Researcher: The target is an ESAT-6-like protein from Nocardia.

Target sequence: MPAPGHGFSVVPEQVRDVGIYIYGLADTLSGALNSAGEEVAELLNGSWTGDYADEFSEGWTEVHDGGRQIFAALATMAEKLGVTAETFQSVDANNAAALDIPKLNWT

Starting binder: SPKLTVLDFEVSEDIKTIYLEAEVGDEIFYATGVRDGNTVTVTVESDDGTETRTMDIDDVAEFFVEVFSEFGDEDAAFVAAVIGRVAELLWKLN

Co-folded model of the target and the binder:
Amino acid sequence: MPAPGHGFSVVPEQVRDVGIYIYGLADTLSGALNSAGEEVAELLNGSWTGDYADEFSEGWTEVHDGGRQIFAALATMAEKLGVTAETFQSVDANNAAALDIPKLNWT
Amino acid sequence: SPKLTVLDFEVSEDIKTIYLEAEVGDEIFYATGVRDGNTVTVTVESDDGTETRTMDIDDVAEFFVEVFSEFGDEDAAFVAAVIGRVAELLWKLN
């Protein structure tokens, strides 16, 4: 049995505007994580191996997982503030395809 | 390491009261913040007990980090900070 929900409660316009703002932050975060992940993956696509590379890859995985958690919180709060998740799905699908093992270039 | 998941987030029509329901590990946290002027009083309830504190609006994210860092990993602390900043932003609308 579905719980009684709030459905489409009226949300004040300025609260919905905050929802739109944090939705945009989630979109920006997803783009940034995707871009950084691509750069790190290109670094590790080459010959960098060994204990330091493994440790860096683990650290990047933790950063990526943390970023996705922040993304999920922002998306959930935006939805609760009256912004739908549907426009968000197209951005999320693009970003989910990009994340791989990080690479980092040092000189 | 326990993640922090937002289960519910609600704002009263006058934007003075903000409610959060969150999960860290197997524990559910219920937080209610009520603004009065430039301060907010936040009550956090869980199976471990209840904590209530009055603070400046600008300190809410730090308080959430303090509370949730005890129960979650470093990523949960970052999520707590983000939730707190969103609450601060909402309270500052008025």
């Amino acid at each position: 049995m579905p719980a009684p929900g709030h459905g489409f409660s009226v949300v004040p316009e300025q609260v919905r505007d905050v929802g739109i703002y944090i939705y945009g932050l989630a979109d920006t975060l997803s783009g940034a994580l995707n871009s950084a992940g691509e750069e790190v993956a290109e670094l590790l696509n080459g010959s960098w191996t060994g204990d330091y590379a493994d440790e860096f890859s683990e650290g990047w995985t933790e950063v990526h997982d943390g970023g996705r958690q922040i993304f999920a919180a922002l998306a959930t709060m935006a939805e609760k503030l009256g912004v739908t998740a549907e426009t968000f799905q197209s951005v999320d699908a693009n970003n989910a395809a990009a994340l791989d093992i990080p690479k980092l270039n040092w000189t | 390491s326990p993640k922090l998941t937002v289960l519910d987030f609600e704002v009263s029509e006058d934007i003075k009261t903000i409610y959060l329901e969150a999960e860290v590990g197997d524990e559910i946290f219920y937080a209610t913040g009520v603004r009065d002027g430039n301060t907010v009083t936040v009550t956090v309830e869980s199976d471990d007990g209840t904590e209530t504190r009055t603070m400046d609006i600008d300190d809410v994210a730090e308080f959430f980090v303090e509370v949730f860092s005890e129960f979650g990993d470093e990523d949960a602390a970052f999520v707590a900070a983000v939730i707190g900043r969103v609450a601060e932003l909402l309270w500052k609308l008025n």

Modeller: Every structure and binding outcome here is predicted rather than measured.

Researcher: What do the binder swaps G72A and V79I do?

Modeller: Computed binding goes down. Loop position 72 has no steady target contact either way, and Ile79, on the second helix, meets target Gln69 and Ile70 just as valine does. The contacts don't explain the loss, and the starting design remains the template.

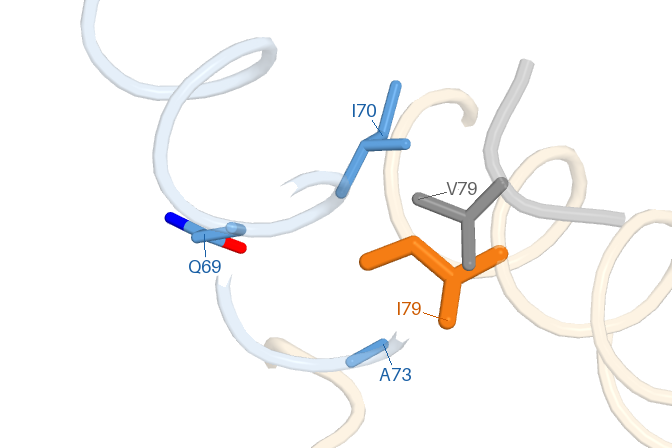
V79I beside target Gln69, Ile70 and Ala73, with the old side chain gray, the new one orange and target residues blue. Only one of the repeated predictions is pictured each time, with dashes for its possible hydrogen bonds; the text counts only contacts that most of the models share.

Researcher: How about L4N, F9Y, I83V and L90F?

Modeller: A predicted loss. Asn4 adds a hydrogen bond to target Gln69, and the other swapped positions keep their partners. However, binder Asp8 loses its salt bridge to target Lys80 and binder Lys3 leaves Gln69, which may outweigh the new bond.

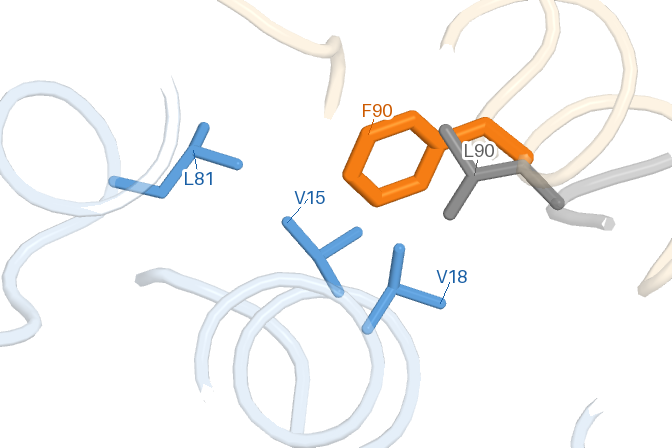
L90F with target Val15, Val18 and Leu81.

Researcher: And K3T, D8S, E10R and V79T?

Modeller: Computed binding falls sharply, with no reliable placement of the binder. In the template, Lys3 and Val79 touch target Gln69, and Asp8 pairs with target Lys80. Removing both acids from the first strand while adding arginine could disfavor sitting near that lysine.

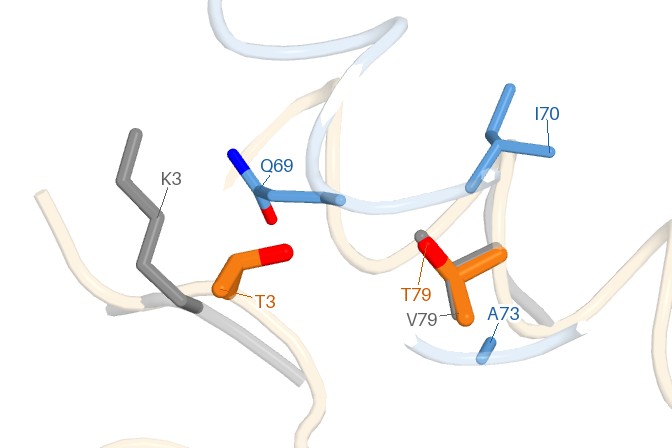
V79T and K3T, laid onto the template's pose, near target Gln69, Ile70 and Ala73.

Researcher: What comes of F9L, V79I and L90S?

Modeller: A large predicted loss, and the binding position becomes uncertain. Binder Phe9 normally covers target Met77, Lys80 and Leu81, while Leu90 meets target Val15, Val18 and Leu81. A small polar serine probably serves that greasy patch poorly.

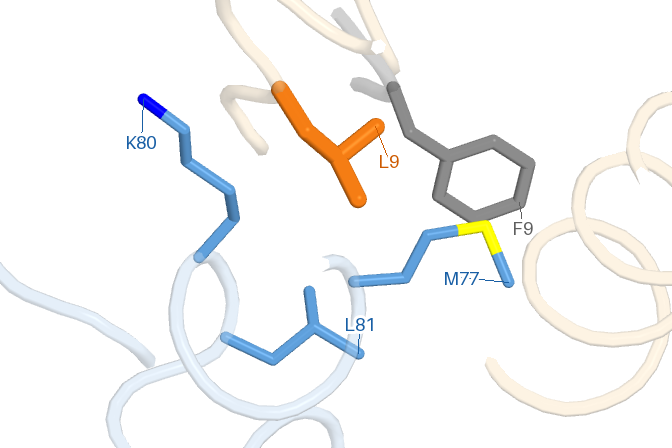
F9L with target Met77, Lys80 and Leu81.

Researcher: Suppose the swaps are V6F and E10N.

Modeller: Computed binding drops steeply, leaving no trustworthy complex. Binder Val6 lies against target Ala73 and Thr76, where a phenyl ring may not fit. Glu10 only grazes target His6 in the template, but its swap could also contribute.

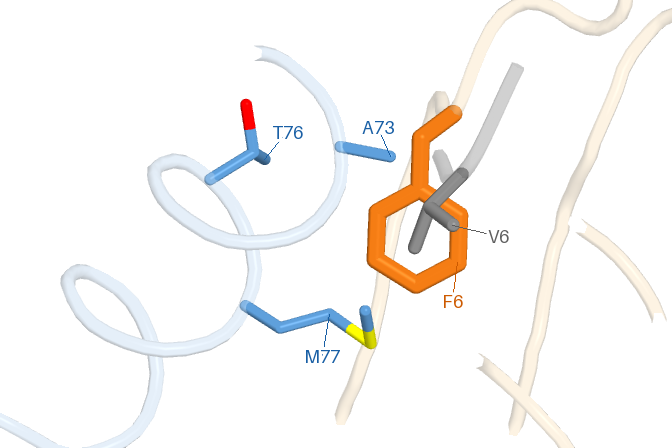
V6F with target Ala73, Thr76 and Met77.

Researcher: What about F9V with D75N?

Modeller: This round brings a predicted gain and becomes the template. Val9 retains the ring's partners, and binder Val6 now reaches target Met77. Asn75 stays against target Gly66 but loses aspartate's hydrogen bond to Gln69. Removing a negative charge near target Glu62 may help, though neither swap is tested alone.

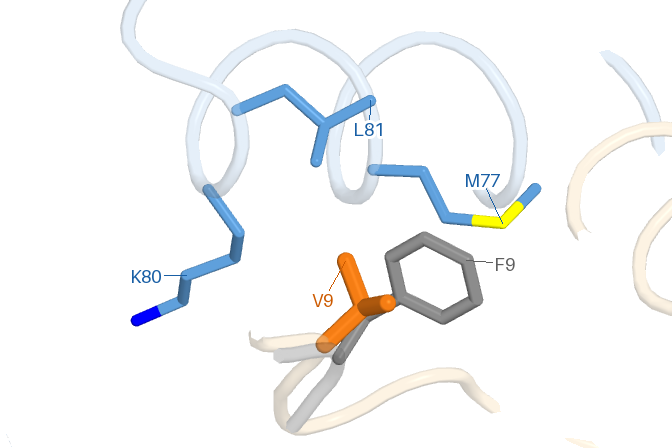
F9V with target Met77, Lys80 and Leu81.

Researcher: How do V6T, V86I and L89Y fare?

Modeller: The predicted loss is large, with no dependable pose. Threonine puts a hydroxyl where binder Val6 meets target Ala73, Thr76 and Met77. The other swaps add bulk where Val86 meets target Ile22 and Met77 and Leu89 meets target Tyr21. Either polarity or crowding could be responsible.

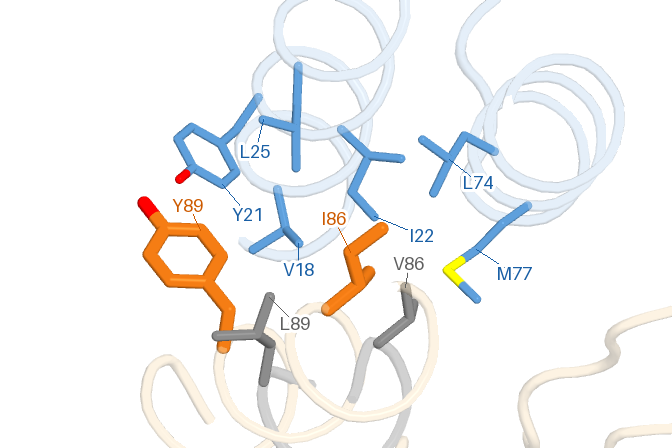
V86I and L89Y among target Val18, Tyr21, Ile22, Leu25, Leu74 and Met77.

Researcher: And A76V, F78R and V79T?

Modeller: Computed binding goes up, so all three enter the template. Thr79 keeps valine's contacts with target Gln69 and Ile70. Val76 just brushes Gln69, and Arg78 touches Ile70 less than phenylalanine does. Hydrogen bonds appear from binder Leu4's backbone to target Gln69 and from binder Asn75 to target Glu62's backbone, suggesting better seating at this end.

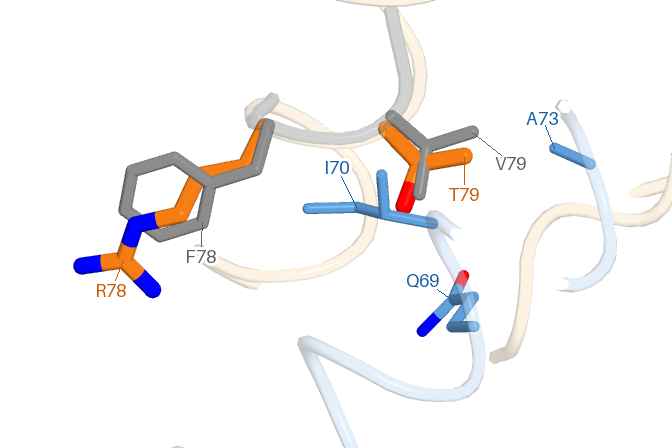
V79T and F78R near target Gln69, Ile70 and Ala73.

Researcher: What happens with V9E, I15H and T17S?

Modeller: A heavy predicted loss, without a credible docked arrangement. Binder Val9 and Ile15 rest on target Met77 and Val15 respectively, while Thr17 has no steady contact. Charged or polar replacements probably suit those hydrophobic partners badly.

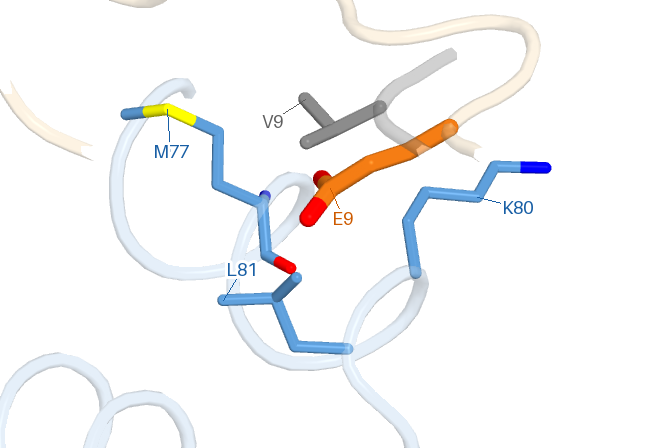
V9E, laid onto the template's pose, near target Met77, Lys80 and Leu81.

Researcher: What about E10A and L89K?

Modeller: Computed binding is essentially unchanged, and the template stays. Ala10 keeps target Phe8 but gives up glutamate's contact with Gly5 and hydrogen bond to the His6 backbone. Lys89 reaches target Val18 and Tyr21, which this template's leucine doesn't steadily touch. The effects may cancel.

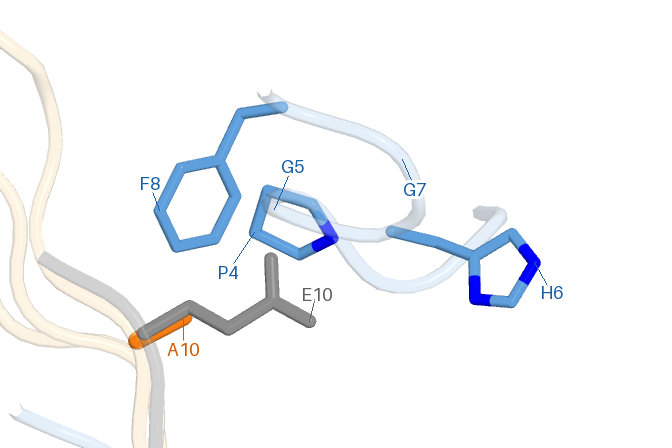
E10A beside target Pro4, Gly5, His6, Gly7 and Phe8.

Researcher: And V9F, N75K and T79I?

Modeller: Computed binding goes down, even though Phe9 extends to target Lys80 and Leu81 and Lys75 forms a salt bridge with target Glu62. Ile79 keeps threonine's partners. The backbone hydrogen bonds involving target Glu62 and binder Leu4 both disappear, and may matter more than the added contacts.

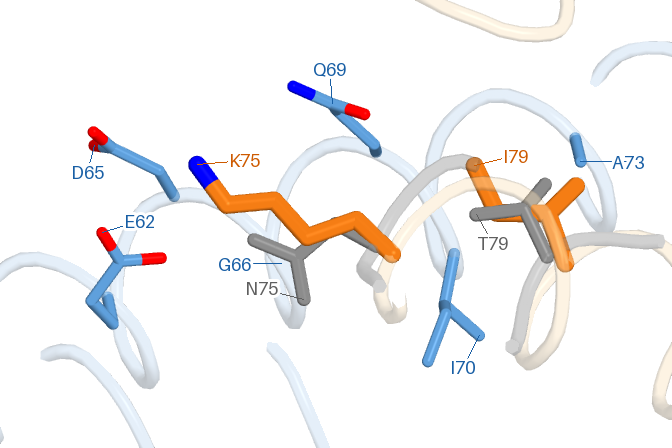
N75K and T79I with target Glu62, Asp65, Gly66, Gln69, Ile70 and Ala73.

Researcher: How does R78K with V86E turn out?

Modeller: As a large predicted loss. Lys78, like arginine, hardly touches target Ile70. Glu86 puts a carboxylate among target Ile22, Leu74 and Met77, in place of valine, and burying that charge is the likely cost. Binder Leu90 also loses target Leu81.

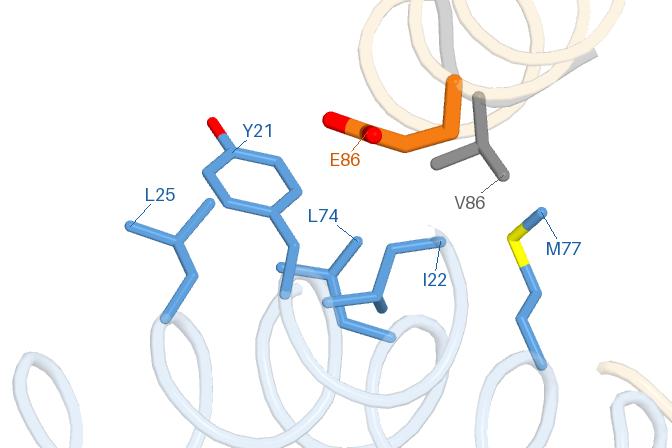
V86E among target Tyr21, Ile22, Leu25, Leu74 and Met77.

Researcher: What do Y19F, T79Y and L93Y do?

Modeller: Computed binding falls a long way, and the binder shifts. Phe19 loses tyrosine's contact with target His6. Tyr79 trades target Gln69 and Ile70 for Ala73, while Tyr93 leaves target Gln14, Val15 and Val18 for Ile101 and Pro102. The new rings may be too bulky for the original seating.

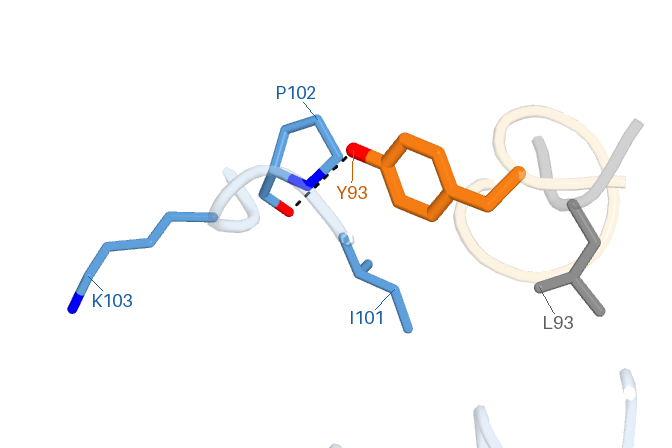
L93Y near target Ile101, Pro102 and Lys103, with the old binder laid onto the new pose.

Researcher: What about V9F, R85E, L89K and L90I?

Modeller: A predicted gain, making this the template. Phe9 adds target Lys80 and Leu81 to Met77, while Ile90 keeps target Val15 and Val18 but releases Leu81. Lys89 lies against target Val18 and Tyr21, presumably using its hydrocarbon stem. Position 85 has no steady contact before or after. Binder Glu10 also gains a hydrogen bond to target Gly7's backbone. V9F and L89K each appear earlier without a gain, so the combination seems to matter.

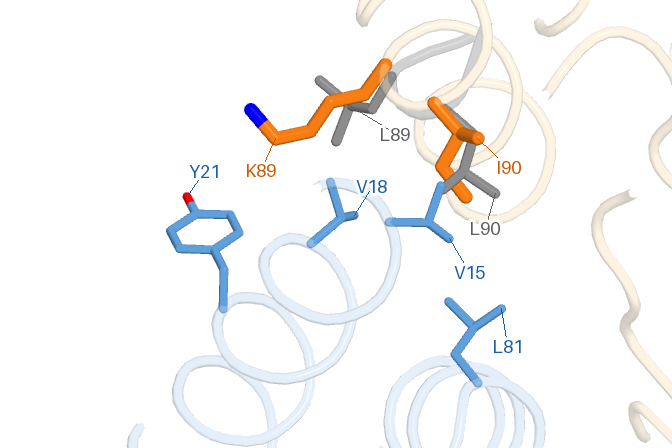
L90I and L89K with target Val15, Val18, Tyr21 and Leu81.

Researcher: And A22L, V44I and V67I?

Modeller: Computed binding holds about level, so these aren't kept. None of these binder positions steadily touches the target with either side chain, which may explain the indifference.

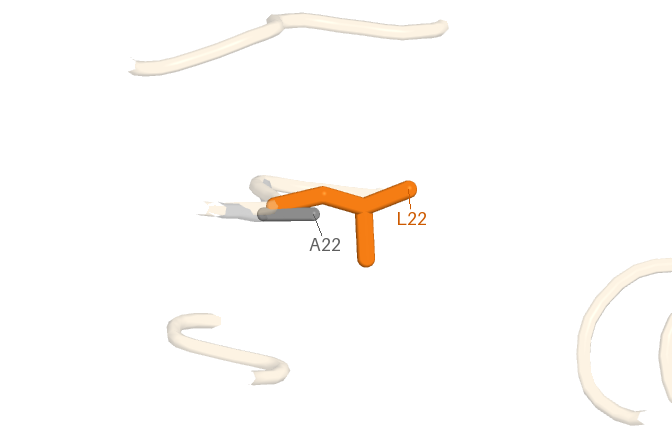
A22L, with no target residue close enough to draw.

Researcher: What follows from L4S, E10N and V11L?

Modeller: A predicted loss, with a shifted pose. Ser4 loses the backbone hydrogen bond to target Gln69. Asn10 abandons glutamate's hold on the target's Gly5 to Phe8 loop and only grazes Lys80 and Leu81. Leu11 adds target Val18 to Val15 and Leu81, apparently too little to compensate.

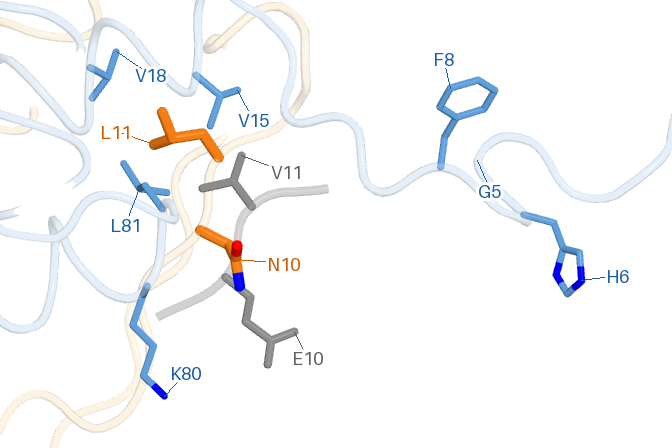
E10N and V11L with target Gly5, His6, Phe8, Val15, Val18, Lys80 and Leu81.

Researcher: How about V11I, I15R and E45D?

Modeller: Computed binding declines and the binder moves. Ile11 exchanges target Val15 for Val18. Arg15 hydrogen-bonds to target Gln14's backbone but loses isoleucine's packing on Pro12, Gln14 and Val15. Position 45 stays out of contact. Binder Glu10 and Ser12 both leave target Phe8, suggesting a loosened grip on that loop.

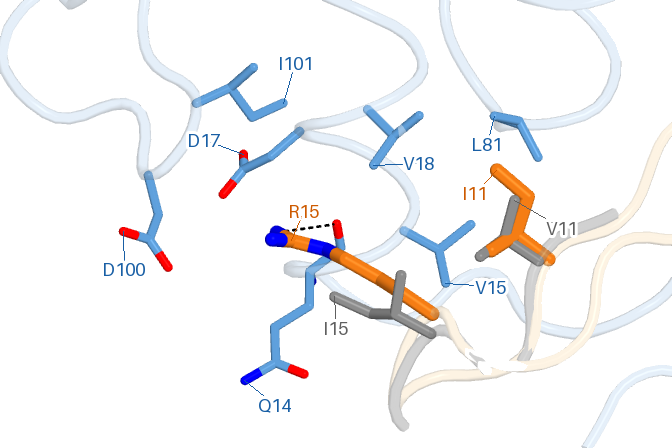
V11I and I15R near target Gln14, Val15, Asp17, Val18, Leu81, Asp100 and Ile101, with the old binder laid onto the new pose.

Researcher: Which design is best overall?

Modeller: The template carrying D75N, A76V, F78R, V79T, R85E, L89K and L90I, with Phe9 restored. Its predicted binding is far better than the start's, and its modelled interface is confident.

Final binder: SPKLTVLDFEVSEDIKTIYLEAEVGDEIFYATGVRDGNTVTVTVESDDGTETRTMDIDDVAEFFVEVFSEFGDENVARTAAVIGEVAEKIWKLN

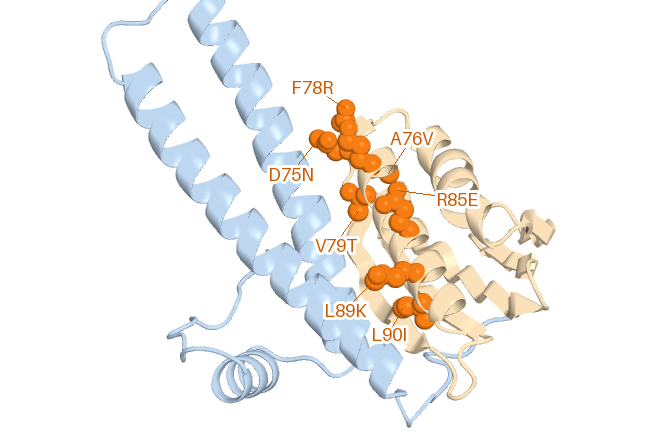
The final complex, with the target pale blue, the binder pale orange and side chains that differ from the start as orange spheres.

Researcher: What does this target want from a binder?

Modeller: The predictions favor a hydrophobic center, though grouped swaps leave individual preferences uncertain. Binder Val6, Phe9, Ile83 and Val86 surround target Met77, with valine also workable at 9. Aliphatic Val11, Ile15, Ile90 and Leu93 cover target Val15, and Lys89 lies against target Val18 and Tyr21.

At the edges, they favor hydrogen bonds involving backbone: binder Glu10 to target His6 and Gly7, binder Asn75 to target Glu62, and binder Leu4 to target Gln69. Position 79 appears to suit a compact side chain such as threonine.

They argue against charges at binder positions 9, 15 and 86, serine at 90, and aromatic rings at 6, 79 and 93. A new salt bridge or hydrogen bond is no guarantee of a predicted gain when existing contacts are lost.